A binder for this site on the SbsA Ig-like domain-containing protein from a Syntrophomonadaceae bacterium faces two kinds of chemistry: exposed aromatic and aliphatic side chains on the strands, and many positively charged arginines around them. Every binding outcome here was inferred from predicted structures, with nothing measured.

Target: MAGNLRLINSFPPTGADDVPRTRSGLVQLRFSQDVVSDQRIWNHNMRQIQAFQNLLRIPIRVRHLRRCPNFIFVLLDVPLLQNTHYKVVVLPDLMSTSGQKLGTTEVVFFDTGPCVNIPG

Starting binder: EEEDEEDDFDFDFDSLDEEEIEDLAEIAREFDEAFSDADYKKYLKYMIKNDDEDDGDLFQFIKIFRFLRRFARKKKGKR

Predicted structure:
Amino acid sequence: MAGNLRLINSFPPTGADDVPRTRSGLVQLRFSQDVVSDQRIWNHNMRQIQAFQNLLRIPIRVRHLRRCPNFIFVLLDVPLLQNTHYKVVVLPDLMSTSGQKLGTTEVVFFDTGPCVNIPG
Amino acid sequence: EEEDEEDDFDFDFDSLDEEEIEDLAEIAREFDEAFSDADYKKYLKYMIKNDDEDDGDLFQFIKIFRFLRRFARKKKGKR
């Protein structure tokens, strides 16, 4: 008997600090069940993910790998700023291919670190 | 570096069919565009630094991140 659909963890893990400032961000989301292998469910699930820089919604690209059916990869499509708070929000309507819904809003948040590198 | 056991994420390029390769190439290109060489190194160092426990979850995150970079570089003809 399969358990419930849950967000097991992520990278960066929620609450992480000192995340490197990069040209784009990557958040890997790991779920307890397959969330990508059915095309209709995948198309639906892509729309259940949002991201924010501080309180401002930012553009993302949501991707998967066939060989990793319980993972979703979220590219934060903005240059990451230093000392800045980021959130990835996963909406309750996200579904597994078995038809279970996440049922809760899940938030992964992290802060970028102060970069010691001089831009240039 | 020792090569007695490569614990890479197991995407053998020869085992992928053509449809998988095309899908993967698009995603890997996006990842490669999102991360410069410097960004990749910084992010990878951060992932490894935060691997303070040997649970399989963080290890898998690192393997996937490395794989996408390697795949993107192979498709571009880089080593």

All substitutions were in the binder, and each trial was compared with the parent sequence, the best design up to that point.

## Trial 1: positions 2 and 39

Changing glutamate 2 to aspartate and aspartate 39 to glutamine made predicted binding far weaker. Loop residue Glu2 had no stable contact, while Asp39, in helix 2, had touched target Thr22 and hydrogen-bonded to the target's Arg23 backbone. The variant could not be placed reliably, leaving the cause unclear.

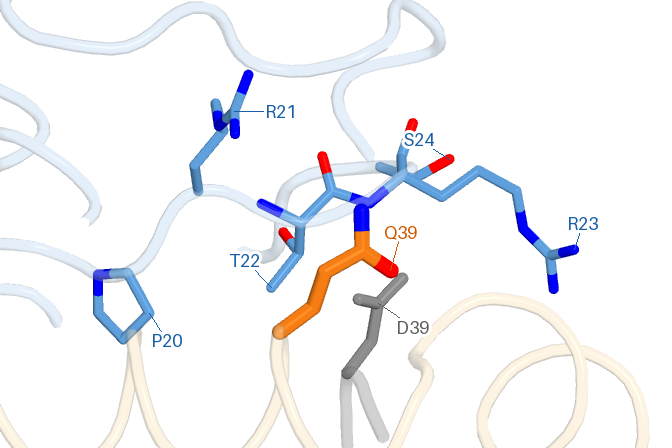
Aspartate 39 (gray) to glutamine (orange), overlaid on the parent's pose near target Thr22 and Arg23 (blue). Only one of the repeated predictions is pictured each time, with dashes for its possible hydrogen bonds; the description keeps to bonds found in a majority of the models.

## Trial 2: positions 36 and 65

With serine 36 to tryptophan and phenylalanine 65 to lysine, the design ranked far lower and had no dependable pose. Loop residue Ser36 had grazed target Arg23, and Phe65, in helix 3, had rested on target Leu26. Either added bulk or charge at a hydrophobic contact could have been responsible.

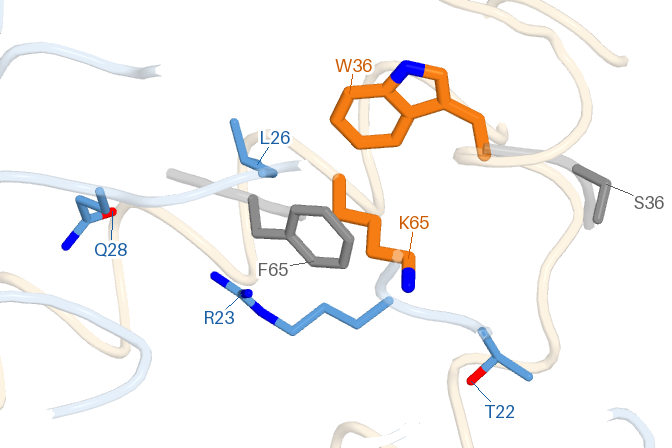
Phenylalanine 65 to lysine and serine 36 to tryptophan, with target Arg23 and Leu26.

## Trial 3: positions 2 and 50

Glutamate 2 to aspartate plus asparagine 50 to methionine gave a better predicted binder, which became the parent sequence. Position 2 stayed off the interface. In helix 2, Asn50 had only brushed target Phe11, whereas Met50 packed against target Phe11 and Pro13. This nonpolar coverage plausibly helped, even as binder Asp57 lost a hydrogen bond to target Asn9 and a salt bridge to target Arg30.

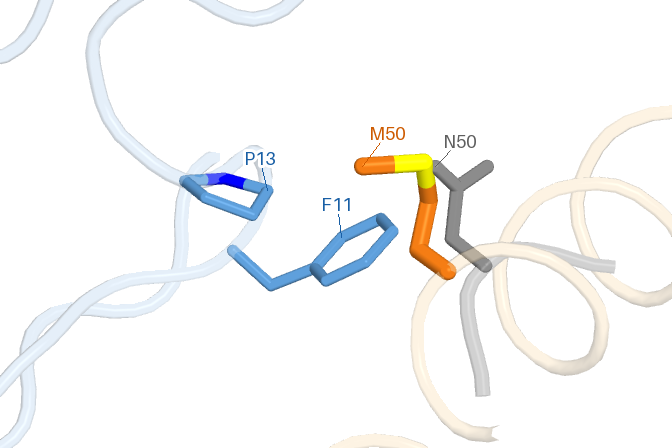
Asparagine 50 to methionine, with target Phe11 and Pro13.

## Trial 4: positions 9 and 20

The predicted effect of phenylalanine 9 to proline and glutamate 20 to phenylalanine was negative. Proline gave up the loop's packing on target Cys68 and Phe71. In helix 1, Phe20 touched target Arg67 but lost glutamate's salt bridge to it and contact with target Arg66. Binder Phe11 also left target Arg67. Any of these losses may have mattered.

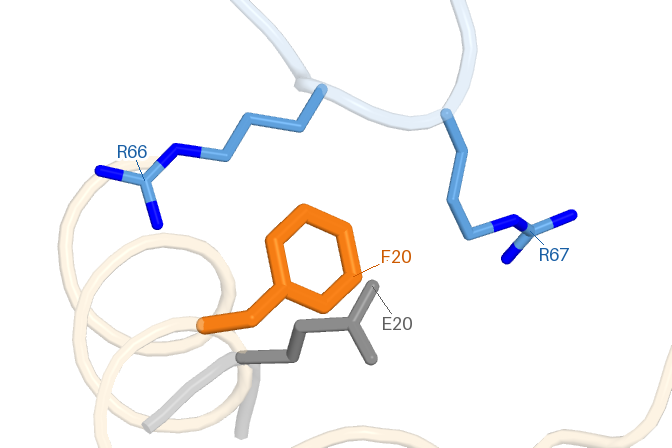
Glutamate 20 to phenylalanine, with target Arg66 and Arg67.

## Trial 5: positions 39 and 77

Aspartate 39 to methionine with glycine 77 to alanine was predicted to diminish binding sharply. Gly77, in helix 3, had no lasting target contact. Methionine could not supply Asp39's side-chain hydrogen bond to target Arg23, but without a credible pose the cause remained open.

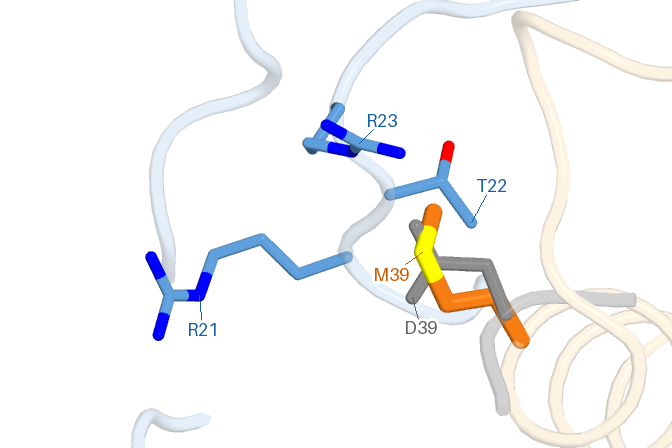
Aspartate 39 to methionine, overlaid on the parent's pose near target Thr22 and Arg23.

## Trial 6: positions 20 and 30

Glutamate 20 to aspartate and glutamate 30 to aspartate ranked higher, and both were carried forward. The shorter helix 1 acids kept their salt bridges, Asp20 to target Arg67 and Asp30 to target Arg61 and Arg63. Binder Glu19 took over the contact with target Arg66 and binder Glu33 paired with target Arg61, though binder Phe31 left target Leu26. The helix may have settled more favorably along the arginines.

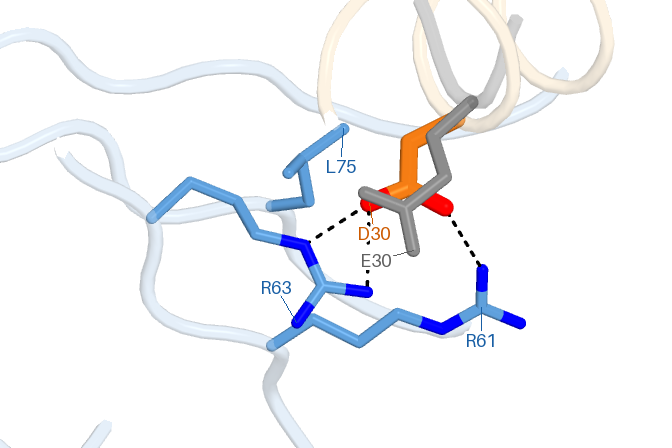
Glutamate 30 to aspartate, with target Arg61, Arg63 and Leu75.

## Trial 7: positions 42 and 58

Predicted binding was about the same after lysine 42 to glutamate and leucine 58 to phenylalanine, so the parent sequence stayed. In helix 2, Glu42 leaned on target Pro20, which lysine had only skimmed. In helix 3, Phe58 added target Pro13 to leucine's contact with target Phe11. The extra packing brought no evident benefit.

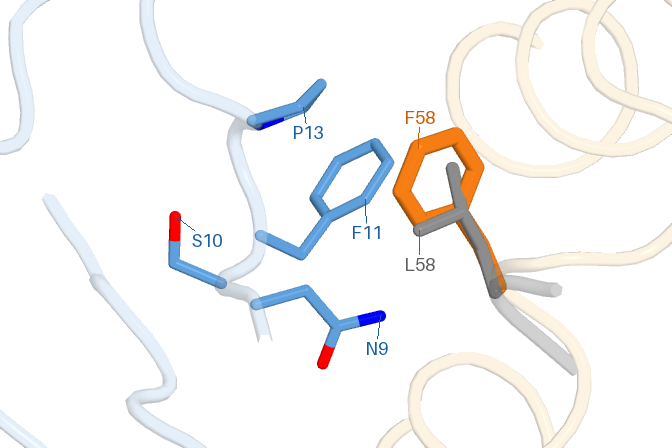
Leucine 58 to phenylalanine, with target Phe11 and Pro13.

## Trial 8: positions 30 and 47

Aspartate 30 to tryptophan and methionine 47 to lysine produced a much poorer predicted binder, with no trustworthy pose. Tryptophan could not reproduce the salt bridges to target Arg61 and Arg63, and lysine put charge where helix 2 had covered target Phe11. Either could explain the drop.

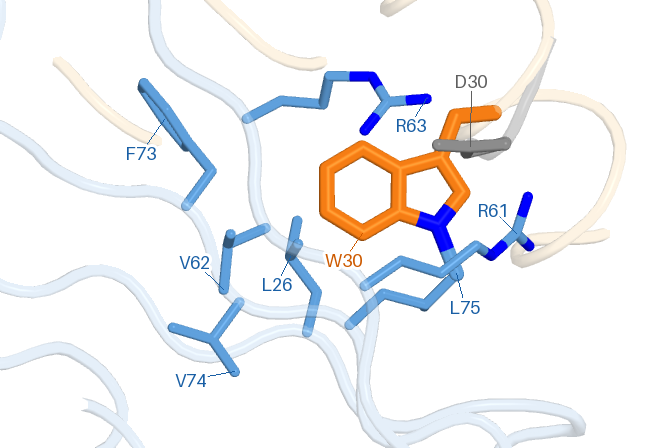
Aspartate 30 to tryptophan, with target Arg61, Arg63 and Leu75.

## Trial 9: positions 27 and 39

Isoleucine 27 to leucine with aspartate 39 to glutamine was predicted to boost binding, giving a new parent sequence. Leu27, in helix 1, met the same target residues as isoleucine: Arg63, Leu65 and Phe73. Gln39 kept target Thr22 but dropped the hydrogen bond to target Arg23. The contacts did not explain the gain. Both substitutions from trial 1 were now in the parent sequence, so their effect apparently depended on context.

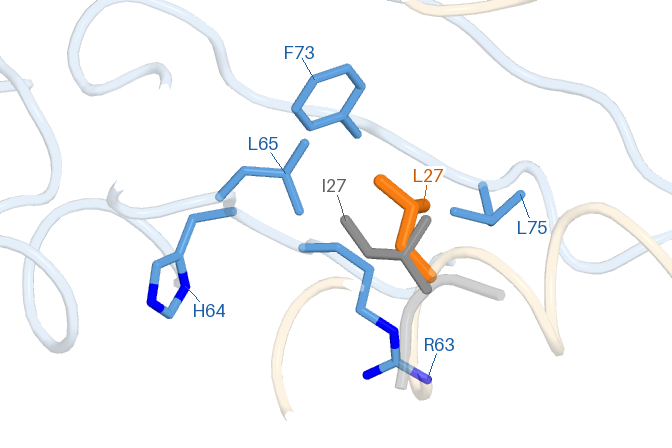
Isoleucine 27 to leucine, with target Arg63, Leu65 and Phe73.

## Trial 10: positions 5 and 58

Glutamate 5 to aspartate and leucine 58 to phenylalanine left the ranking essentially unchanged and were not kept. Loop position 5 had no regular partner either way. Leu58 already reached target Phe11 and Pro13, and the ring found nothing new.

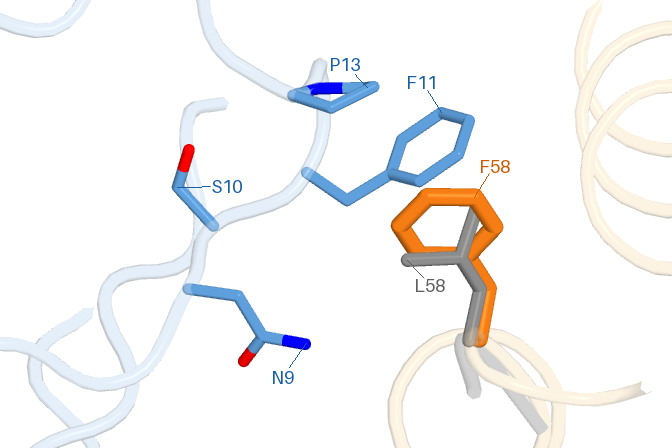
Leucine 58 to phenylalanine, beside target Phe11 and Pro13.

## Trial 11: positions 11 and 57

The predicted effect of phenylalanine 11 to isoleucine and aspartate 57 to glutamine was neutral, and neither was retained. Ile11 preserved the loop's contact with target Arg67. Position 57, in helix 3, bonded to target Asn9 through its own backbone, which probably explains its tolerance.

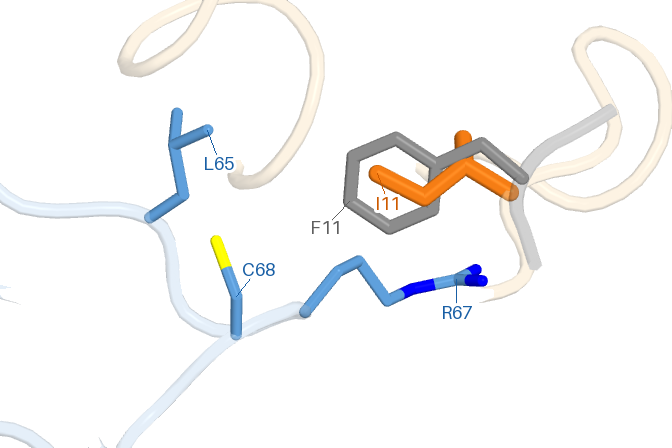
Phenylalanine 11 to isoleucine, with target Leu65, Arg67 and Cys68.

## Trial 12: positions 5 and 15

After glutamate 5 to aspartate and serine 15 to aspartate, predicted binding was stronger, and both joined the parent sequence. Position 5 still had no steady contact, and loop position 15 kept its backbone hydrogen bond to target Arg67. That arginine gained a backbone hydrogen bond from binder Asp12 and packing from binder Phe13, while binder Phe9 shifted from target Cys68 to Asn70. Added negative charge may have drawn the loop in, although Asp15 was never tested alone.

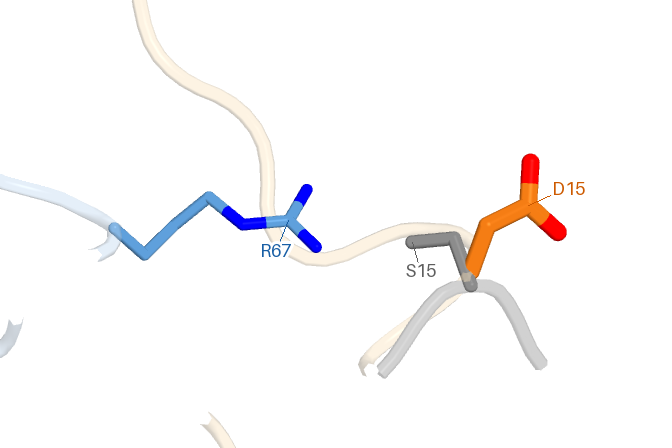
Serine 15 to aspartate, with target Arg67.

## Trial 13: positions 32 and 61

Aspartate 32 to glutamate and phenylalanine 61 to alanine ranked lower. Glu32, in helix 1, just reached target Arg23. Phe61, in helix 3, had covered target Asn9, Ser10, Phe11, Gln28, Arg30 and Phe71, while alanine kept only the backbone hydrogen bond to target Gln28. Losing the ring likely outweighed a new salt bridge from binder Glu22 to target Arg66, and the loop also lost contacts.

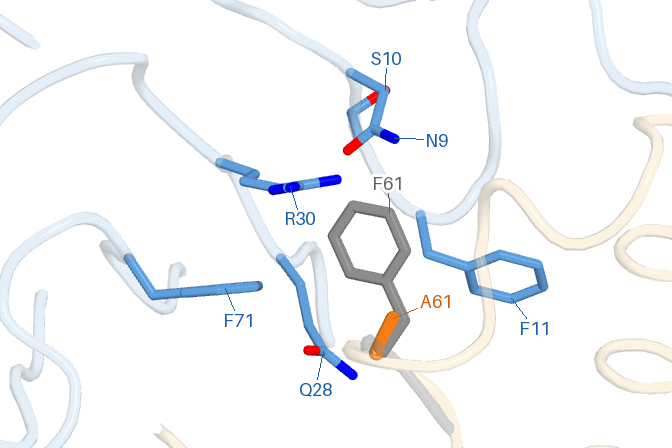
Phenylalanine 61 to alanine, with target Phe11, Gln28, Arg30 and Phe71.

## Trial 14: positions 8 and 58

Aspartate 8 to alanine with leucine 58 to phenylalanine made little predicted difference and was set aside. Loop position 8 stayed clear of the interface, and Phe58 again matched leucine's contacts with target Phe11 and Pro13.

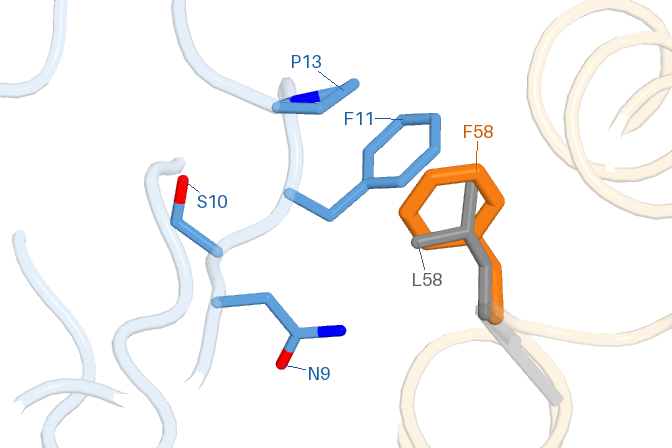
Leucine 58 to phenylalanine, near target Phe11 and Pro13.

## Trial 15: positions 23 and 47

Aspartate 23 to lysine and methionine 47 to lysine had a strongly negative predicted effect, and no convincing pose emerged. Asp23, in helix 1, had touched target Leu65 and held target Arg66 through a salt bridge and a hydrogen bond to its backbone, so charge reversal probably brought repulsion. Lys47, shared with trial 8, was also suspect, but was never isolated.

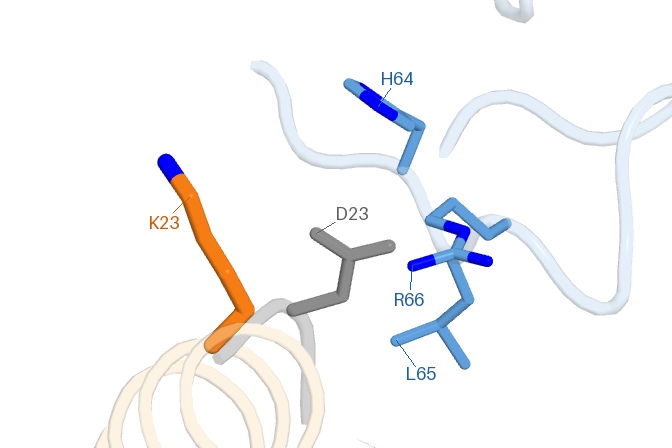
Aspartate 23 to lysine, with target Leu65 and Arg66.

## Trial 16: positions 11 and 34

Phenylalanine 11 to tryptophan and alanine 34 to glutamine ranked much lower. Position 11, by then lying on target Cys68 and Phe71, traded the latter for target Leu65 and Arg67. In helix 1, Gln34 hydrogen-bonded to target Ser24 but lost alanine's backbone bond with target Arg23. Binder Phe9, Asp12 and Phe13 lost contacts too. Despite gains at binder Leu16 and Glu22, the larger side chains may have disturbed the fit.

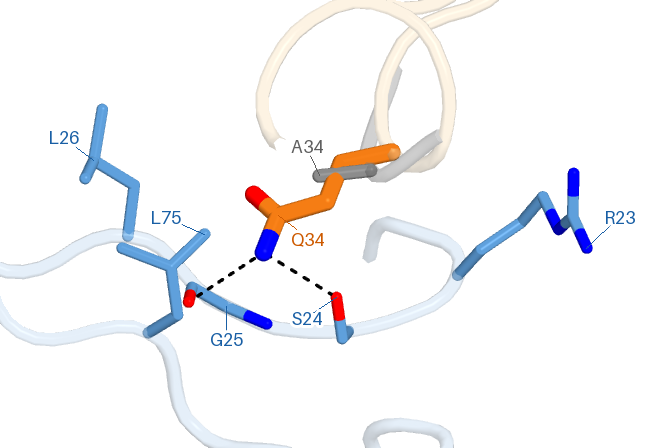
Alanine 34 to glutamine, with target Arg23 and Ser24.

## What the target wants

The best design came from trial 12, ranking far above the start with a confidently predicted interface. It carried Asp2, Asp5, Asp15, Asp20, Leu27, Asp30, Gln39 and Met50.

Final binder: EDEDDEDDFDFDFDDLDEEDIEDLAELARDFDEAFSDAQYKKYLKYMIKMDDEDDGDLFQFIKIFRFLRRFARKKKGKR

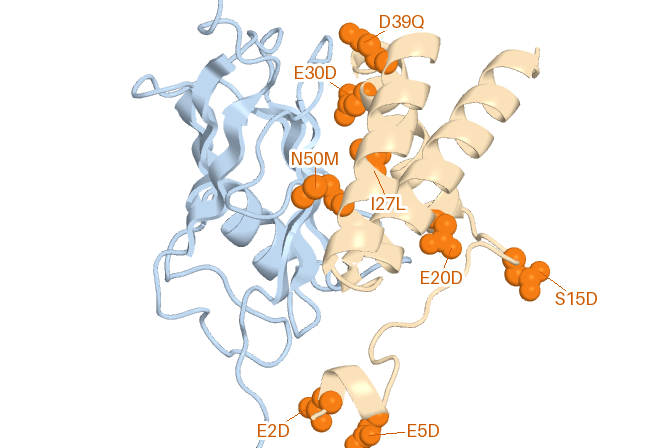
The final complex, with the target pale blue, the binder pale orange and changed side chains as orange spheres.

The predictions favor acids along binder helix 1, at positions 19, 20, 23, 26, 30 and 33, facing target Arg61, Arg63, Arg66 and Arg67. They also favor an acidic binder loop, with Asp12 and Asp15 around target Arg67.

On the nonpolar surface, they favor binder Tyr43, Tyr46, Met47, Met50 and a broad ring at 61 around target Phe11, with leucine or phenylalanine at 58. Binder Leu27 and Ile64 covered target Phe73, and binder Phe65 covered target Leu26.

Judging from paired substitutions, the changes to avoid are lysine at binder positions 23, 47 or 65, aromatics replacing the acids at 20 or 30, loss of the rings at 9 or 61, and extra bulk at 11, 34 or 36.